Researcher: The target is a DUF3906 domain-containing protein from Thermoactinomycetaceae: MSRELYLYRLVAEKEPDGSYNVIVLAPTEEKAFEYAEKELERYTIKTPAVKEWVIEEKKRVRQGTGYVLNGSERKENDK

The starting nanobody, numbered sequentially along its chain, is: EVQLVESGGGLVQAGGSLRLSCAASGFALSDYNAYWYRQAPGKEREWVAAIMTSGIKAYADSVKGRFTISRDNSKNTVYLQMNSLKPEDTAVYYCNVKPPGDDDEANRYWGQGTQVTVSS

A model of the two together, with the target as the first chain:
Amino acid sequence: MSRELYLYRLVAEKEPDGSYNVIVLAPTEEKAFEYAEKELERYTIKTPAVKEWVIEEKKRVRQGTGYVLNGSERKENDK
Amino acid sequence: EVQLVESGGGLVQAGGSLRLSCAASGFALSDYNAYWYRQAPGKEREWVAAIMTSGIKAYADSVKGRFTISRDNSKNTVYLQMNSLKPEDTAVYYCNVKPPGDDDEANRYWGQGTQVTVSS
Repeated sequence: MSRELYLYRLVAEKEPDGSYNVIVLAPTEEKAFEYAEKELERYTIKTPAVKEWVIEEKKRVRQGTGYVLNGSERKENDK
Repeated sequence: EVQLVESGGGLVQAGGSLRLSCAASGFALSDYNAYWYRQAPGKEREWVAAIMTSGIKAYADSVKGRFTISRDNSKNTVYLQMNSLKPEDTAVYYCNVKPPGDDDEANRYWGQGTQVTVSS
């Protein structure tokens, strides 16, 4: 039986400030965290100092599944 | 000789708080990634939070902003501070540990669990 996959969006809060949004496909939250760490590590020349990861969003994968990311200072989760 | 013992569970009203402890003996908790999972009756066990050997923390969506994982290496203990508790948080809470970089589930060690019951 194949594992159901979800599209996760995680936020890695780095020091001294700022964050990365990392999007991964994973069957579970623990795997999403593991994959997100590996993806950030692969993407950066020097792995940033991350203090905290939060899984912000999780969606069941269907045709057309995705996230809108605000690349400015305004965040959707400020409400 | 290796033991993880959870404590701090109990009955609490919705909106209340509890602090769970996971005391380790027989090994140095600072050498392990530590996790909290929970299992409600009739449901599968689900991941709640993690704290890495580096001190990096991770949280499930369902508990972000309400739960805080922390570690006190001098007491060889991992904590889960649970605030703004809801009836859906009712579950047996388990801590477990795994060596960093180890993908072998046989090296994951589980505690016995502590019951948390949140009444409305």

Modeller: All structures and effects on binding here come from computation, not experiment.

Researcher: What does A58K, in the nanobody's CDR2, do in the first round?

Modeller: It is predicted to weaken binding. Alanine rests against the target's F33 and W53, whereas lysine leaves no reliable docking arrangement. A long, charged side chain probably fits poorly against those aromatic rings. The starting sequence remains the working design.

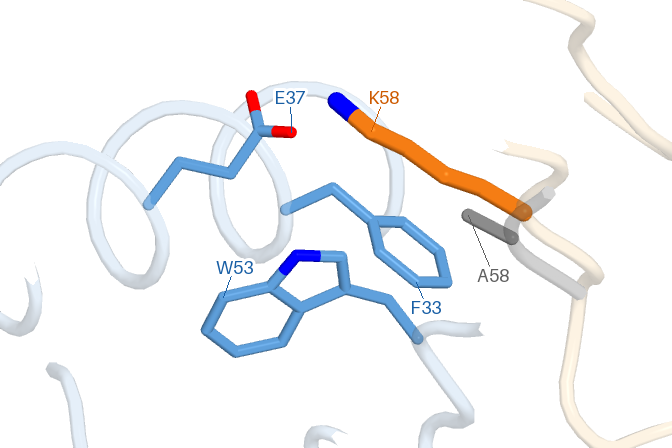
A58K beside target F33, E37 and W53, with the old side chain gray, the new one orange and target residues blue. Dashes in these pictures mark polar contacts in a single prediction; the text goes by what most predictions agree on, which may be fewer bonds.

Researcher: What about Y35L in CDR1, with G55L and Y59L in CDR2?

Modeller: Predicted affinity decreases, so we keep none. Originally Y35 lies against target E30, G55 has no lasting contact, and Y59 touches target E52 while forming backbone hydrogen bonds with W53 and I55. The variant's placement is uncertain, and blame cannot be assigned among the leucines.

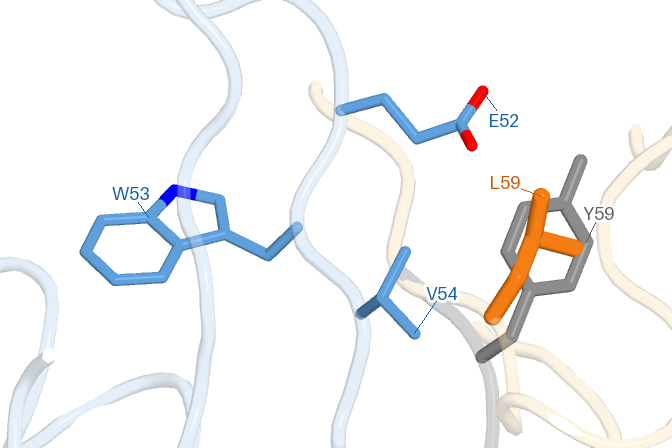
Y59L with target E52, W53 and V54.

Researcher: And I56L and A58G, with R108Q in CDR3?

Modeller: These are expected to hurt and are dropped. I56 only grazes the target, but glycine removes the methyl facing target F33 and W53, and glutamine removes the charge that pairs with target E30. Either loss could matter, though no dependable complex emerges.

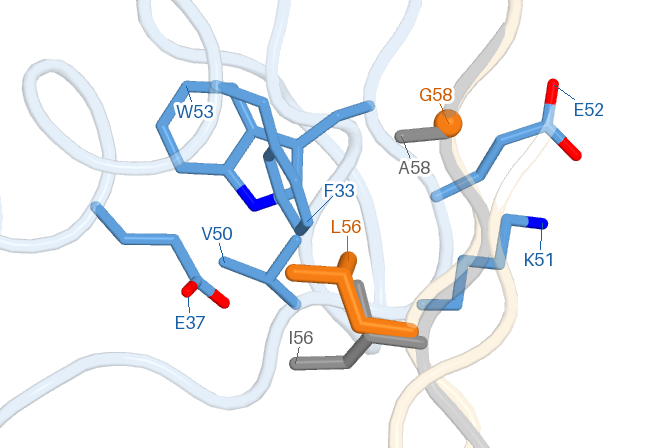
I56L and A58G laid onto the earlier design's pose, with target F33, E37, V50, K51, E52 and W53.

Researcher: How does Y59D fare alone?

Modeller: It is predicted to impair binding, leaving the placement unresolved and the working design unchanged. Aspartate trades an aromatic ring for a negative charge near target E52. Repulsion and lost packing could both disturb the backbone pairing there.

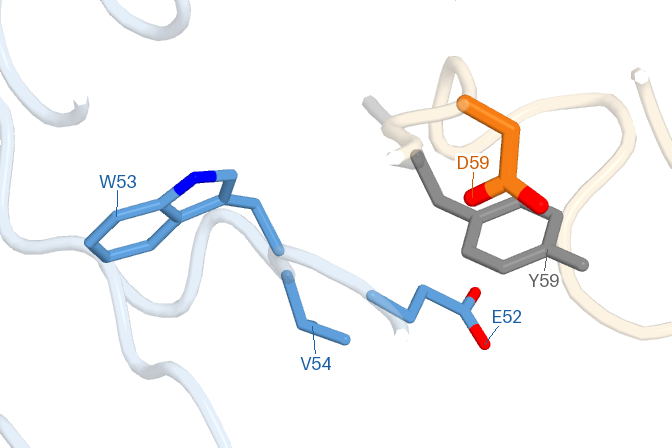
Y59D near target E52, W53 and V54.

Researcher: Suppose A50F in CDR2 comes with A58T and R108P?

Modeller: Predicted affinity falls, and the set is discarded. Both alanines face target F33, A50 only lightly, so larger residues may crowd it. Proline also cannot supply R108's salt bridge to target E30. Without a trustworthy structure, these remain possibilities.

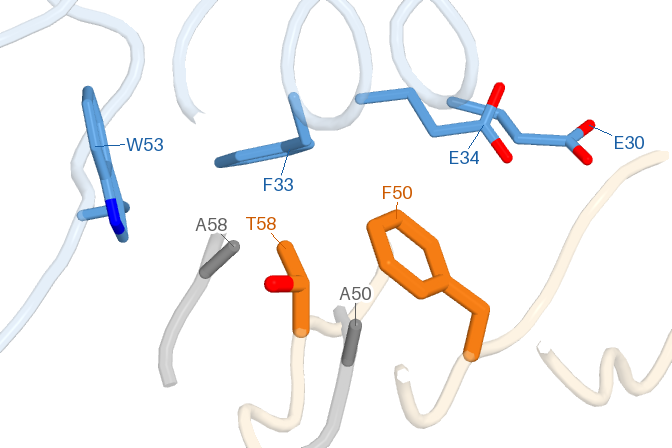
A58T and A50F with target E30, F33, E34 and W53.

Researcher: What happens with M52V and Y59F, both in CDR2?

Modeller: Predicted affinity increases greatly, making this the working design. Valine touches target F33 as methionine did, and the nanobody's A50 now settles against that ring too. Phenylalanine keeps tyrosine's contact with target E52 and its backbone bonds. Compact valine may allow a closer fit, but such similar contacts hardly explain the size of the gain, and neither change can be credited alone.

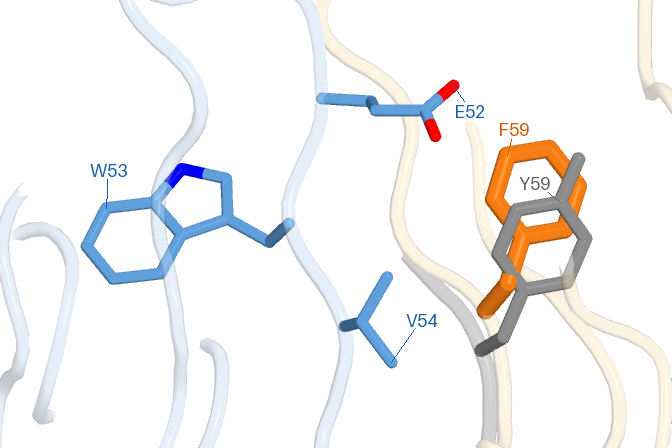
Y59F alongside target E52, W53 and V54.

Researcher: Next, I56P with N96K and P100A in CDR3?

Modeller: They are predicted to strengthen binding, and all carry forward. Unlike asparagine, K96 lies against target E30 and forms a salt bridge, while R108 loses its own. Proline at 56 still only brushes the target, and position 100 stays out of steady contact. The nanobody's K57 gains a backbone bond to target K51, though its E105 approaches the similarly charged E30. The lysine is a plausible but unisolated contributor.

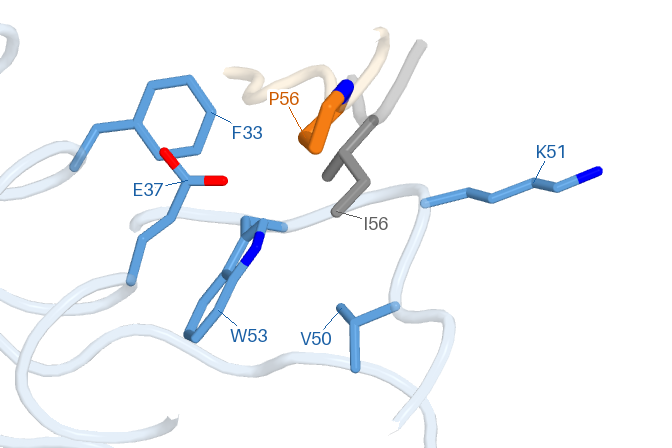
I56P among target F33, E37, V50, K51 and W53.

Researcher: What does Y35Q do by itself?

Modeller: It is expected to hurt, so tyrosine stays. Glutamine keeps contact with target E30 and adds a hydrogen bond, but the nanobody's framework Y37 loses its bond to E30, and K96 loses its packing there. Its K98 also nears the target's positive K31. The new bond apparently cannot repay the disruption around it.

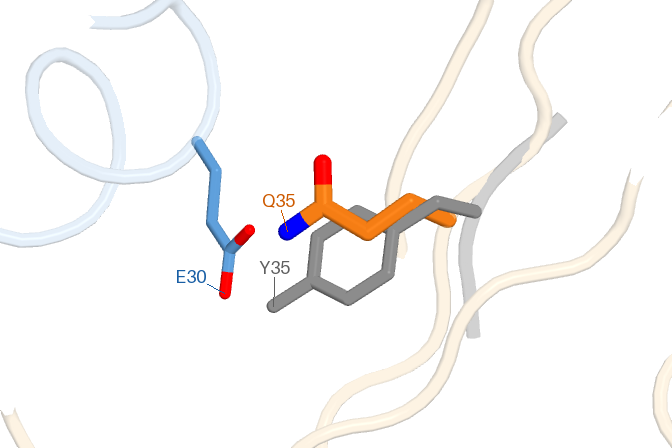
Y35Q next to target E30.

Researcher: And Y35N paired with A58L?

Modeller: The pair is predicted to weaken binding and is set aside. Asparagine scarcely reaches target E30, and although the nanobody's N33 now bonds to it, the Y37 bond and K96 packing disappear. Leucine touches target F33 but not W53, and A50 loses its packing on F33. Both patches seem disturbed.

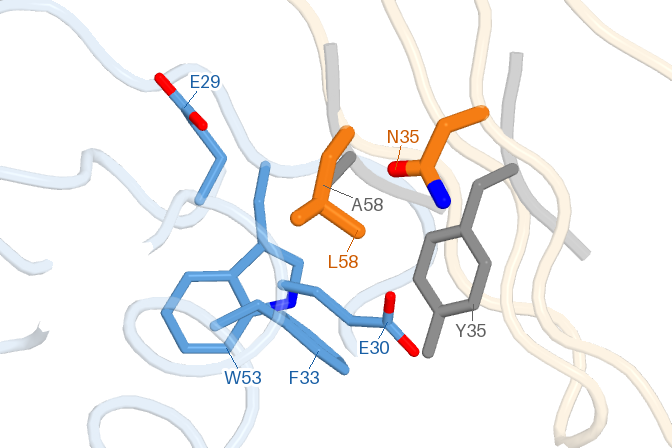
A58L and Y35N with target E29, E30, F33 and W53.

Researcher: How about G55T with E105N in CDR3?

Modeller: Predicted affinity decreases sharply, so neither stays. Glycine skimmed target K51 and E105 sat near target E30, while neither replacement makes steady contact. That like-charge pairing goes, and K98 gains a salt bridge to target E34. However, K57 loses its backbone bond to target K51, and D103 its salt bridge to target K31. Glycine may permit a loop shape that threonine resists, though that is not tested separately.

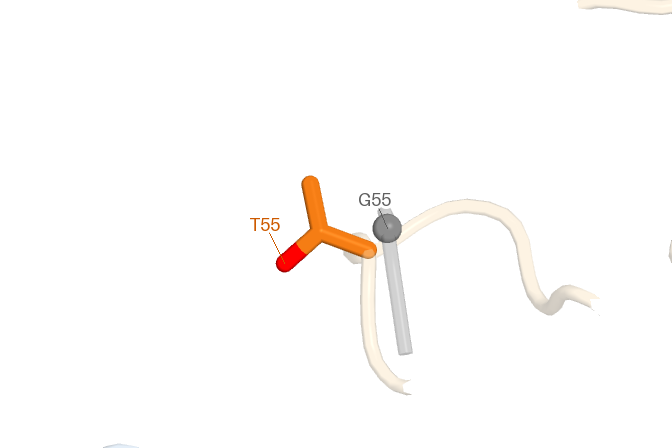
G55T, with no target residue close enough to be drawn.

Researcher: What comes of A50I alone?

Modeller: It is predicted to impair binding severely, and alanine is retained. Its methyl sits against target F33, while isoleucine yields no credible docking. Together with the earlier phenylalanine variant, this suggests there is little room, even for a hydrophobic residue.

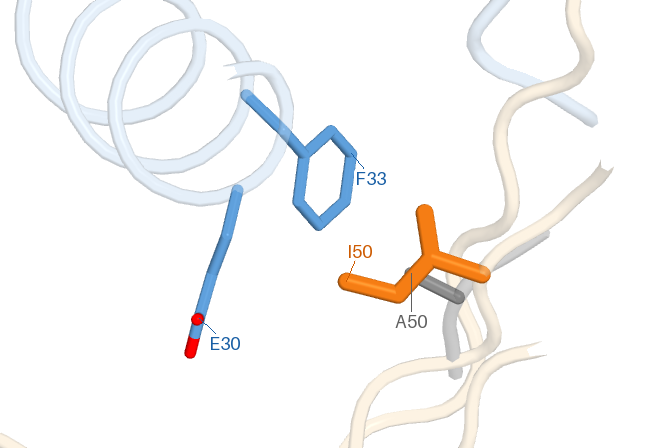
A50I near target E30 and F33.

Researcher: And Y35W together with F59M?

Modeller: They are expected to hurt badly and are not kept. The complex becomes too uncertain to read. Tryptophan may be too bulky where tyrosine meets target E30, or flexible methionine may support the backbone pairing with target W53 and I55 less well than a ring.

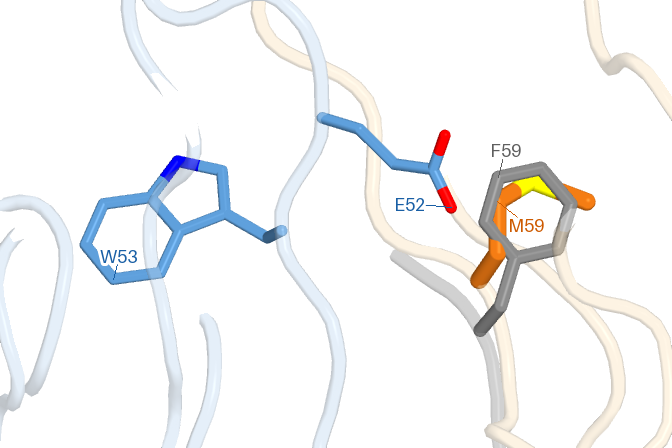
F59M beside target E52 and W53.

Researcher: What about Y35V with D103E in CDR3?

Modeller: Predicted affinity drops steeply, so the working design stands. Valine still touches target E30, but K96 no longer packs there, and K98 nears target K31. Glutamate loses aspartate's salt bridge to K31, along with its proximity to the target's negative E34. Preserving a charge does not guarantee preserving its partner.

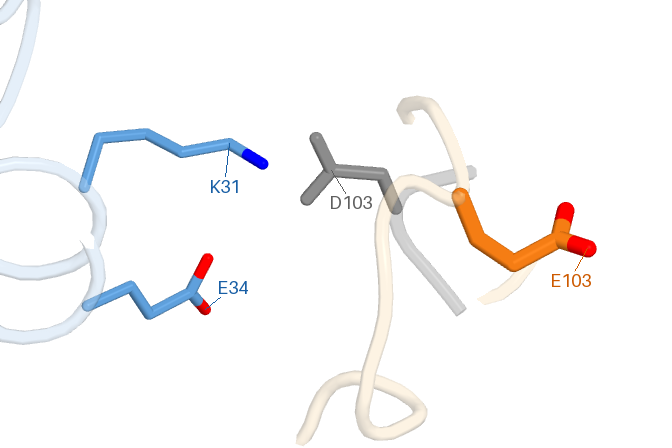
D103E with target K31 and E34.

Researcher: Does K57R, in CDR2, make a difference?

Modeller: Predicted binding is essentially unchanged, and lysine stays. Arginine retains the backbone bonds to target K51 and W53 and adds a salt bridge with E52. This position may work mainly through its backbone, with the charge pairing barely offsetting the cost of displacing water.

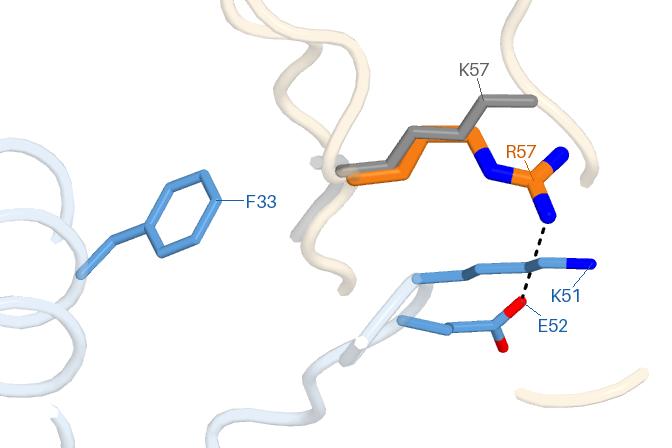
K57R with target F33, K51 and E52.

Researcher: And next door, P56Q?

Modeller: It is predicted to improve binding and joins the working design. Where proline made only glancing contact, glutamine nestles against target F33, E37, V50 and W53 and hydrogen-bonds to V50's backbone. Its reach and polar tip seem to suit this partly hydrophobic site, outweighing the loss of K57's bond to target K51.

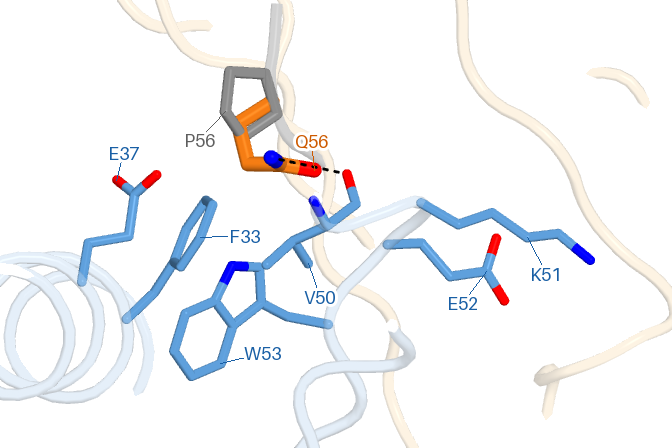
P56Q among target F33, E37, V50, K51, E52 and W53.

Researcher: What follows from A58Y with K98N in CDR3?

Modeller: They are predicted to weaken binding greatly and are dropped. No convincing placement remains. Tyrosine may overfill alanine's space against target F33 and W53, while asparagine removes the charge behind K98's salt bridge to target E30.

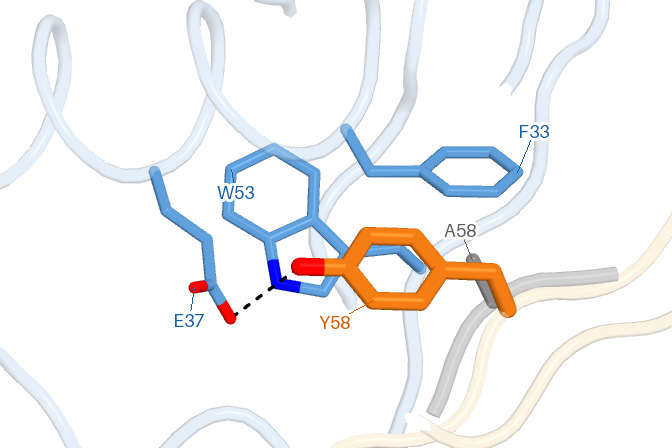
A58Y beside target F33, E37 and W53.

Researcher: And Q56T with F59Y?

Modeller: Predicted affinity decreases, so Q56 and F59 stay. The shorter threonine packs only against target F33 and lacks the bond to V50, although K57 regains its bond to target K51. Tyrosine matches phenylalanine's contacts. That points toward position 56, without excluding a cost from tyrosine's hydroxyl.

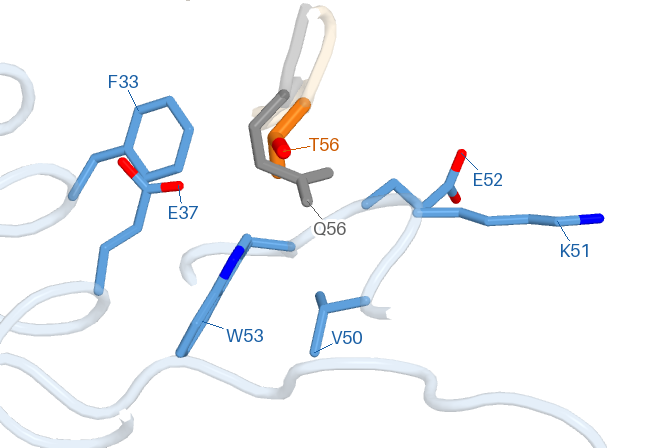
Q56T with target F33, E37, V50, K51, E52 and W53.

Researcher: Which design is best overall?

Modeller: The one carrying M52V, I56Q, Y59F, N96K and P100A, with a confidently modelled interface and far stronger predicted binding than the start: EVQLVESGGGLVQAGGSLRLSCAASGFALSDYNAYWYRQAPGKEREWVAAIVTSGQKAFADSVKGRFTISRDNSKNTVYLQMNSLKPEDTAVYYCKVKPAGDDDEANRYWGQGTQVTVSS

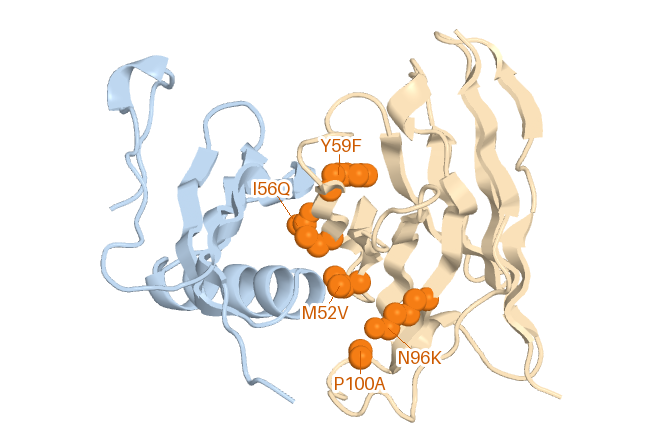
The final complex, with the target pale blue, the nanobody pale orange and side chains that differ from the start as orange spheres.

Researcher: What does this target want from a binder?

Modeller: The predictions favor backbone pairing with its strand at W53 and I55, through nanobody positions 57, 59 and 61, with an aromatic ring at 59 and either lysine or arginine at 57. Framework W47 and K64 add contacts with target I55 and V54. Around the target's helical F33, they favor alanines at 50 and 58, compact V52, and a glutamine at 56 long enough to reach the backbone of target V50. Target E30 is best served by the nanobody's Y35 and Y37 and positive K96 and K98, while D103 pairs with target K31.

The predictions argue against bulk at 50 or 58, a negative charge at 59, and replacing Y35. They also suggest caution with G55 and D103, though neither was changed alone. An added hydrogen bond or salt bridge need not help, especially if it displaces contacts already there.